A minibinder against a Pseudomonas aspartyl/asparaginyl beta-hydroxylase domain-containing protein

Target sequence: MTEHVNNGGEYGWLWGWGDNDQLMTNWTQYALMVYDQPVPYAQEKMPRTLELLSNTPGIKLCALLRLEPNAFLGTHSHGGTWEEGLLHMQLTIDAPTEQNYNYLNVNGQFSQSVNGNLVVFDGSLDHFAVNASNGVRTVMYVEFYREQHMVDQA

Starting binder, 67 residues: MSSSKSFTIKNILKDKEIPEEVLRSILRMIVPVLREIGESSGILTPEQAEEIAEKISRSEDISEVLE

Co-folded model of the target and the binder:
């Protein structure tokens, strides 16, 4: 188990882990909100950001995810997330501008991670991500309850 | 094809649909969060965050940005 900044690090970045010892190469997460609650160290470092997230109904999880050069997140899925009412999204916020070989695959569909592109998906489908570039790729990752945004119940 | 688009949304749902209003709602939430991350985090510059935020904000018609 390797920590980029350790669990008590000043930057809030933590090395990721994989289920069942799947290959989890050099990825990190900066958790902002987990189980609809602000993460304390993120709230201390980015209080206005956490205020905005906390005032948004239906956010179960929000994090920034970094995938280092030549790294990937192995195929996985989150069973039951659709039944719980969730959708997953990834917004690419910082990816290499040249030779950008960053891809998310969901249910066999590849999407290139280019700055500004958004993928919204059912997290119970198999998905994986790869960074075959020479630079770091960062996404904003959100899990949210879709029913909180339905007009008929608003 | 419009040459003004540089922001895309891809929906990957097997046999399900997402109402456009749901997508519109989360995009309205994401824009101010992204701007604030650009101003306070050091993870992005304010200019990087604003570039993406403006792309999203200009996309009022979701059907024009879906792939």
């Amino acid at each position: 188990m390797t920590e980029h900044v350790n669990n008590g690090g000043e930057y809030g970045w933590l090395w990721g882990w994989g289920d069942n010892d799947q290959l989890m190469t050099n990825w990190t997460q900066y958790a902002l909100m987990v189980y609809d609650q602000p993460v304390p160290y993120a709230q201390e470092k980015m209080p206005r950001t956490l205020e905005l997230l906390s005032n948004t109904p239906g956010i179960k999880l929000c994090a920034l995810l970094r995938l280092e050069p030549n790294a990937f997140l192995g195929t996985h899925s989150h069973g039951g997330t659709w039944e719980e009412g969730l959708l997953h999204m990834q917004l690419t916020i910082d990816a290499p501008t040249e030779q950008n070989y960053n891809y998310l695959n969901v249910n066999g569909q590849f999407s290139q991670s280019v700055n500004g592109n958004l993928v919204v998906f059912d997290g119970s489908l198999d998905h994986f991500a790869v960074n075959a570039s020479n630079g770091v790729r960062t996404v904003m990752y959100v899990e949210f309850y879709r029913e909180q945004h339905m007009v008929d119940q608003a | 094809m419009s040459s003004s688009k540089s922001f895309t949304i891809k929906n990957i749902l097997k046999d399900k649909e997402i109402p456009e209003e749901v997508l519109r709602s989360i995009l309205r939430m994401i824009v101010p969060v992204l701007r604030e991350i650009g101003e306070s985090s050091g993870i992005l510059t304010p200019e990087q965050a604003e570039e993406i935020a403006e792309k999203i904000s200009r996309s009022e018609d979701i059907s024009e940005v879906l792939e």

The site combined a strand edge with a largely hydrophobic face. The binder's strand paired with the backbone of target L118, V120 and D122, while its first helix ran across target F144 and M140 toward the helix carrying R48 and T49. The following loop and second helix reached target W13, Y30, L64, I93 and D94.

All structures and changes in binding described here were computed, and none was checked by experiment.

Step 1. I43R ranked far worse, and no reliable complex could be modelled. The loop isoleucine had nestled against target W13, Y30 and L64. That aromatic and aliphatic patch probably could not accommodate a long, charged side chain.

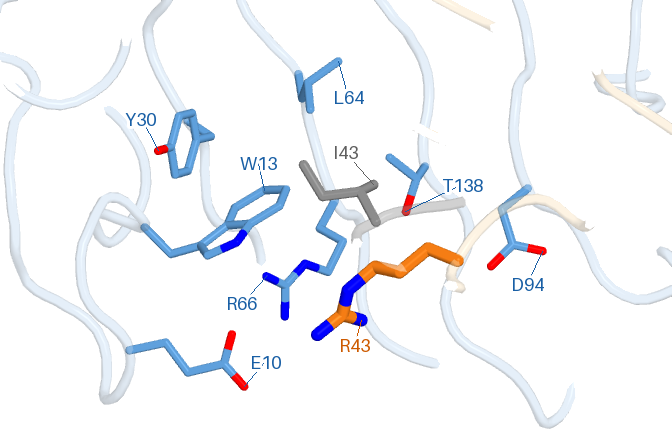
I43R near target W13, Y30 and L64, with the old side chain gray, the new one orange and target residues blue. These views use one predicted model apiece and draw its polar contacts as dashes; the text goes by what most predictions agree on, which may be fewer bonds.

Step 2. S40K ranked better and became the working design. The serine, at the end of the first helix, had grazed target K45, M46 and T49, and the lysine only brushed K45, so local contacts did not explain the gain. Farther off, binder L13 and P19 picked up target L87, while binder K16 lost its salt bridge to target D122.

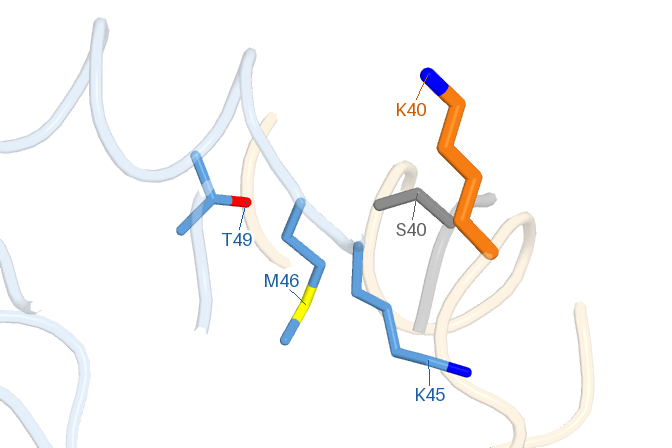
S40K beside target K45, M46 and T49.

Step 3. M29N weakened the modelled interaction and was set aside. In the first helix, methionine had covered target L52, L53 and T56, whereas asparagine reached only T56. Losing nonpolar cover over the leucines was a plausible cost.

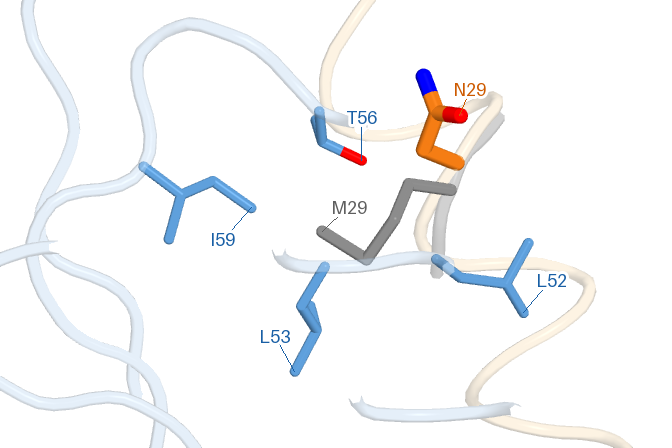
M29N with target L52, L53 and T56.

Step 4. N11F left the ranking about level and was not kept. The new ring on the binder's strand lay against target V120, which asparagine had hardly reached. Binder L23 meanwhile traded V120 for target F144, so contact may have been redistributed more than added.

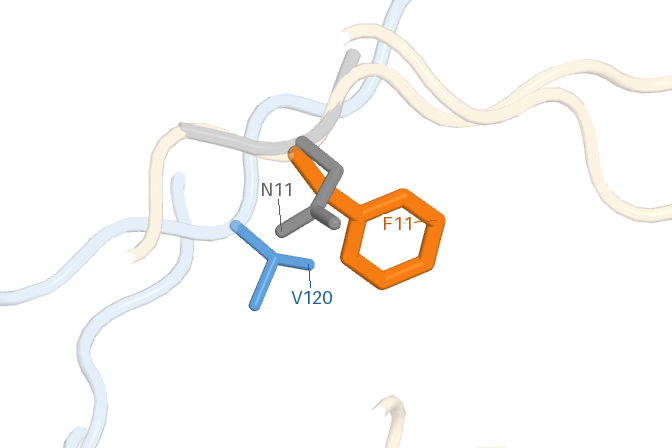
N11F next to target V120.

Step 5. V22I with Q48E made little predicted difference, and neither was retained. In the first helix, isoleucine kept valine's contacts with target F144 and V151 and added R146, E147 and Q148. In the second, glutamate lost glutamine's hydrogen bond to target D94, as might be expected between two acids. A gain and a loss may have cancelled.

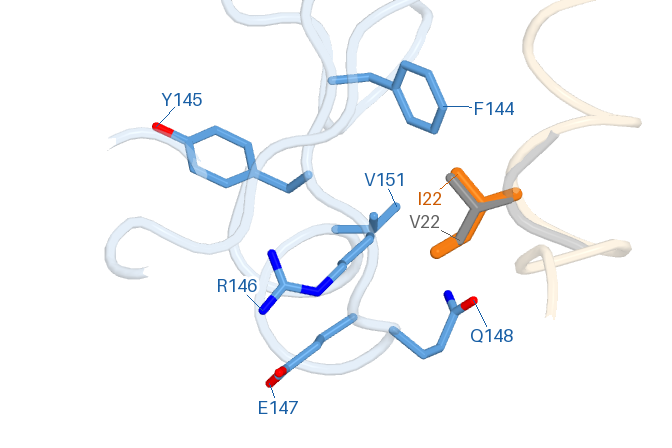
V22I among target F144, R146, E147, Q148 and V151.

Step 6. M1N with I9E ranked about the same, leaving the working design unchanged. Binder position 1 had no lasting contact in either form. On the strand, glutamate rested against target L118 as isoleucine had, suggesting that this position did not strictly need a hydrophobe.

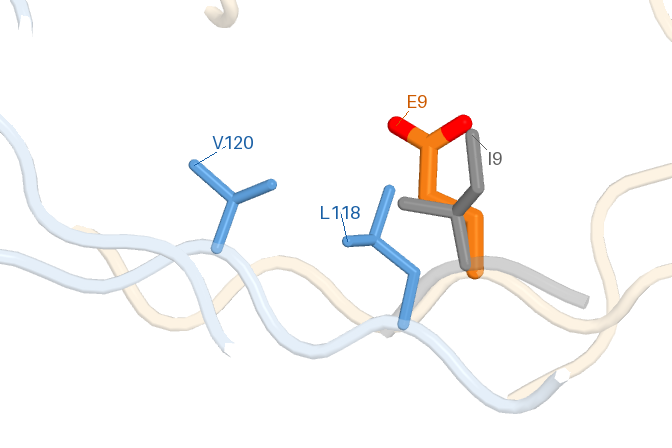
I9E beside target L118 and V120.

Step 7. E36L with I37Y ranked far worse and gave no dependable binding pose. In the first helix, E36 had hydrogen-bonded to target T49 and to the backbone of R48 and T49, while I37 touched target L64. Leucine's side chain could make no such bonds, and tyrosine may have been too bulky, but the two effects were not separated.

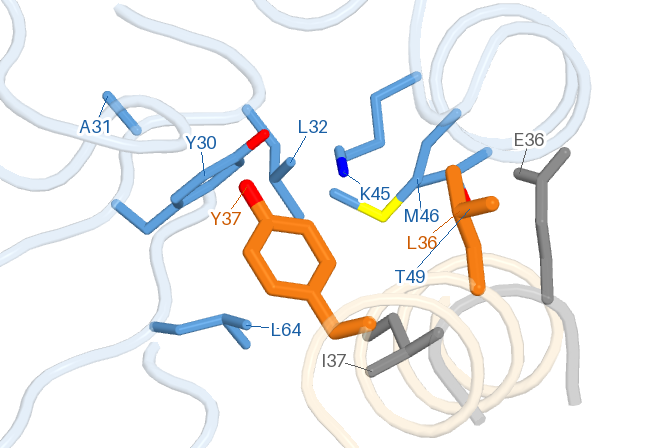
E36L and I37Y laid onto the earlier design's pose, near target M46, T49 and L64.

Step 8. L44R was predicted to destabilize the complex severely, leaving its arrangement uncertain. The loop leucine had sat against target I93 and D94. Although arginine might have paired with that aspartate, a compact nonpolar group against I93 appeared to matter more.

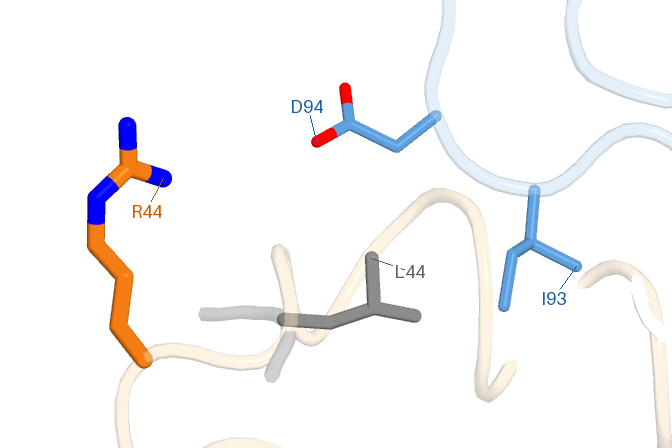
L44R laid onto the earlier design's pose, beside target I93 and D94.

Step 9. F7L with M29N strengthened the modelled interaction, and both entered the working design. In the N-terminal loop, leucine touched target G116 where phenylalanine had touched L118. Binder T8 gained a backbone hydrogen bond with target G116, and binder L23 and L27 settled against target L118. Asparagine again reached only target T56. Since M29N alone had ranked worse, F7L was the likely source of the gain, perhaps by making room around the target strand.

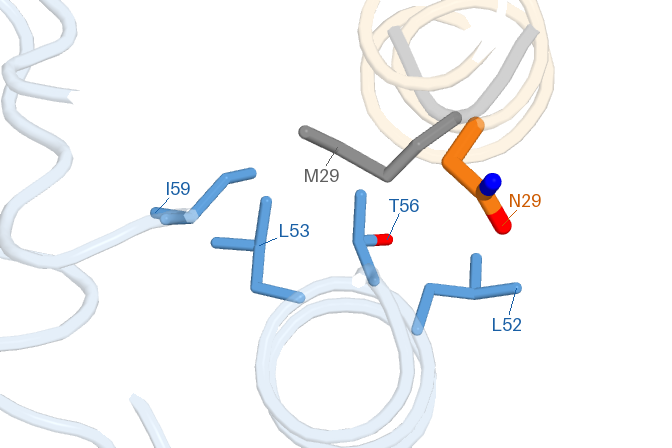
M29N facing target L52, L53, T56 and I59.

Step 10. I9M with L44F ranked worse and was dropped. Methionine preserved the contact with target L118, while phenylalanine kept target I93, lost D94 and added L64. Position 9 had already tolerated glutamate, so the larger ring at 44 was the likelier cause, though it was not tested alone.

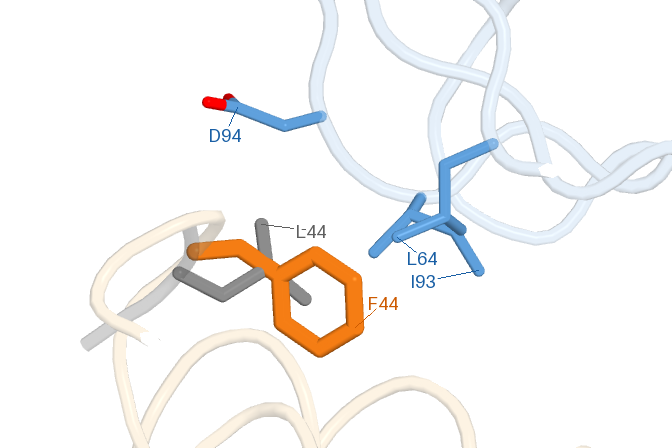
L44F with target L64, I93 and D94.

Step 11. T8I with L34Y made the modelled interaction much weaker, and the binder shifted. Isoleucine kept the strand's backbone pairing with target L118 but exchanged G116 for N117. In the first helix, tyrosine added target L91 to leucine's partners, I93 and M140. Its bulk may have displaced the helix, although either swap could have contributed.

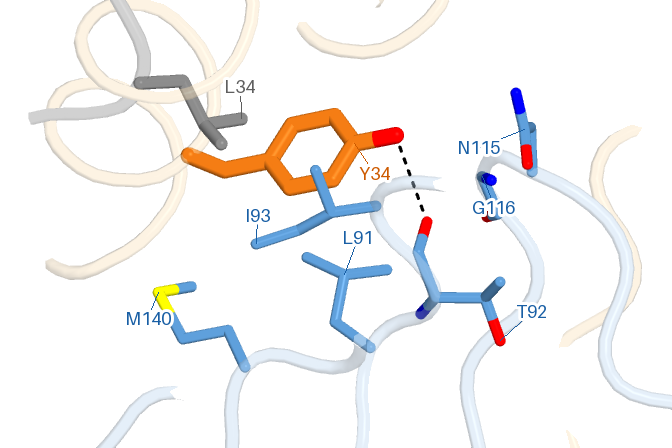
L34Y among target L91, I93 and M140.

Step 12. L23S was predicted to destabilize the complex. This first-helix leucine had lain across target L118 and V120, which serine scarcely reached. The small polar side chain probably left that hydrophobic surface poorly covered.

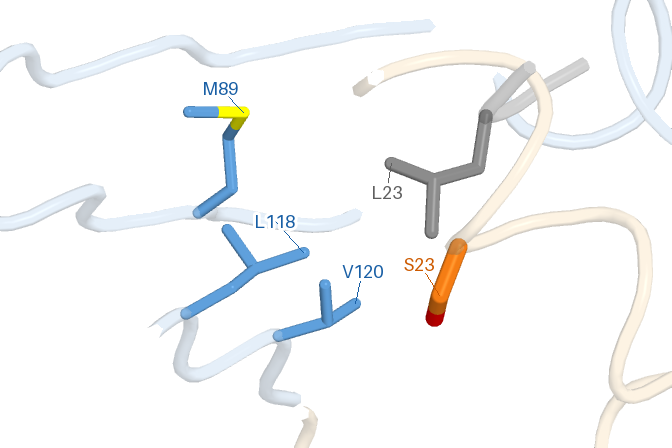
L23S facing target M89, L118 and V120.

Step 13. L23F with L27Y ranked far worse, with no trustworthy placement of the binder. Both leucines had touched target L118, and L23 also met target V120. Two aromatic rings may have overfilled the space between the binder's helix and the target's strand.

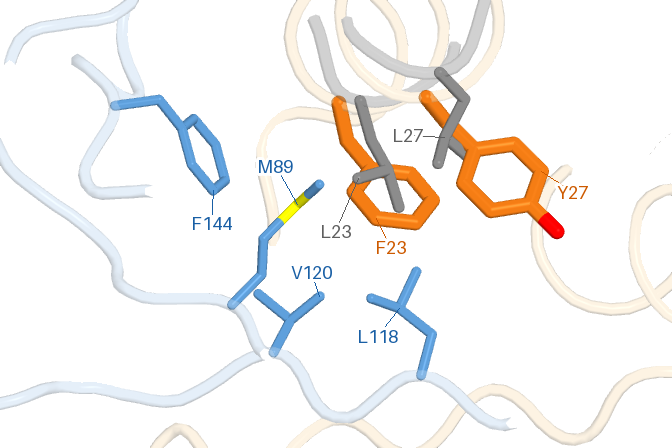
L23F and L27Y near target M89, L118, V120 and F144.

Step 14. L34V with L44K sharply weakened the modelled interaction and moved the binder. Both leucines had touched target I93, and neither replacement did. Valine only skimmed target L91 and M140, and lysine only grazed D94. As with arginine, a positive charge at 44 seemed a poor substitute for nonpolar contact, though the shorter valine may have shared the blame.

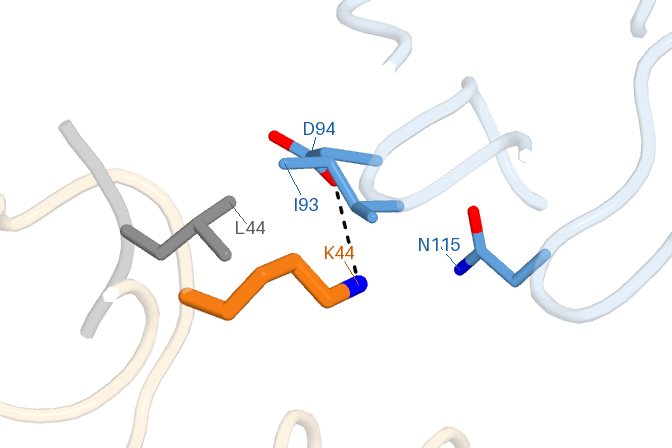
L44K near target I93, D94 and N115.

Step 15. I18T with P19L ranked worse. In the loop before the first helix, threonine lost isoleucine's contact with target V120, and leucine kept proline's contact with target L87 but not R146. The binder shifted, and its T8 lost backbone bonds to target G116 and L118. Reduced hydrophobic contact or a more flexible loop could have been responsible.

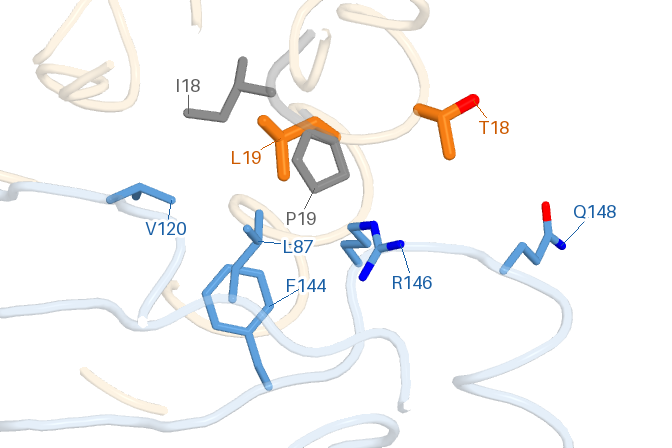
I18T and P19L near target L87, V120, R146 and Q148.

Step 16. I30K with E36L was predicted to destabilize the complex greatly, and no convincing pose emerged. I30, midway along the first helix, had rested against target M140. The pair probably brought a charge onto a nonpolar surface while removing the glutamate's hydrogen bonds, and either could have been costly.

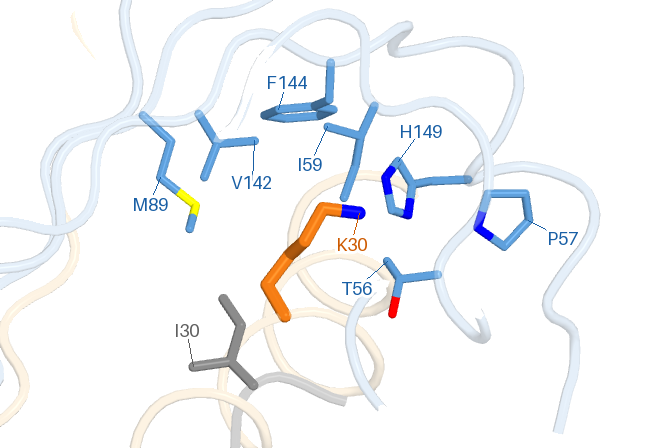
I30K near target I59, M89, V142 and F144.

Step 17. E36M with I43N ranked far worse, and the binder changed position. Methionine lay along target R48, T49 and L52 without glutamate's hydrogen bonds. Asparagine left target W13, Y30 and L64 and hydrogen-bonded to D94. That new bond apparently could not make up for the losses at both positions.

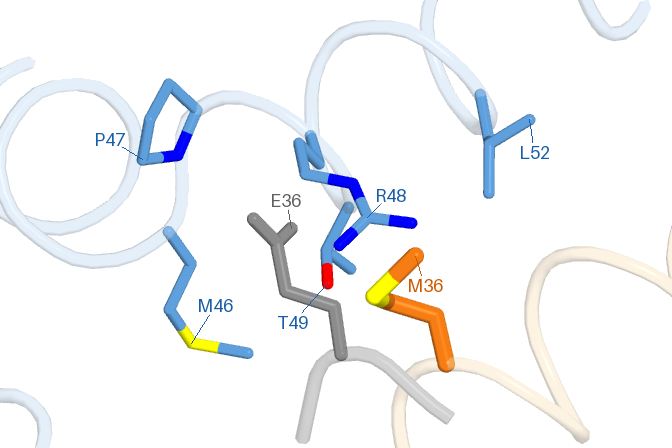
E36M beside target M46, R48, T49 and L52.

Step 18. With I18A and I37V, the modelled interaction got weaker. Alanine lost target V120, and valine made only glancing contact with target M46 and L64, where isoleucine had fitted closely. Both swaps trimmed hydrophobic side chains, so looser packing was a likely cause.

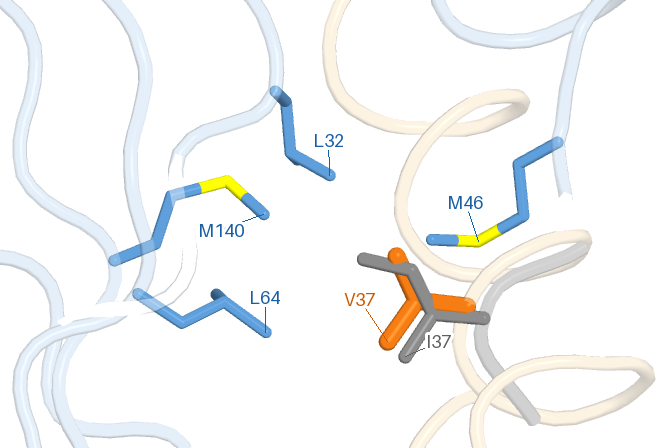
I37V near target L32, M46 and L64.

The best design came from step 9 and carried F7L, M29N and S40K. It ranked far better than the start, with a confidently predicted interface.

Final binder sequence: MSSSKSLTIKNILKDKEIPEEVLRSILRNIVPVLREIGEKSGILTPEQAEEIAEKISRSEDISEVLE

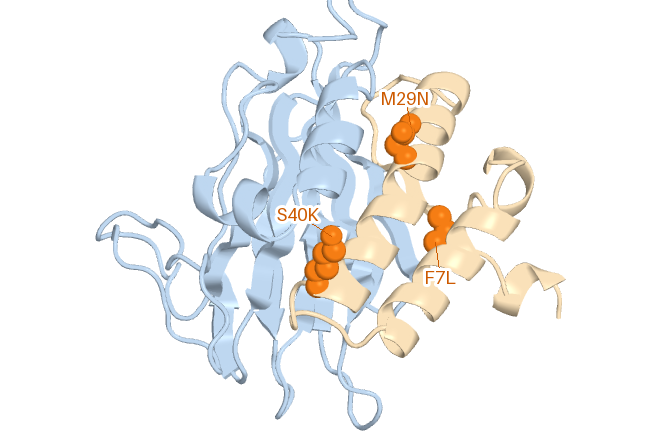
The final complex, with the target pale blue, the binder pale orange and side chains that differ from the start as orange spheres.

The predictions favored a binder that paired its strand, through residues 8, 10 and 12, with the backbone of target G116, L118, V120 and D122, and covered the adjoining face with medium-sized aliphatic side chains. Single swaps gave the clearest support for binder I43 against target W13, Y30 and L64, binder L44 against target I93, and binder L23 over target L118 and V120. Paired swaps suggested, less certainly, keeping binder I18, P19, L27, I30, L34 and I37, along with E36 as a hydrogen-bond acceptor for target R48 and T49.

Leucine at binder position 7 and lysine at 40 were favored, while asparagine at 29 ranked better only alongside F7L. Positions 1, 9 and 11 tolerated the swaps that ranked level. The changes to avoid were charged or small polar side chains at the hydrophobic anchors and, more tentatively, shortening those anchors or enlarging them to aromatic rings.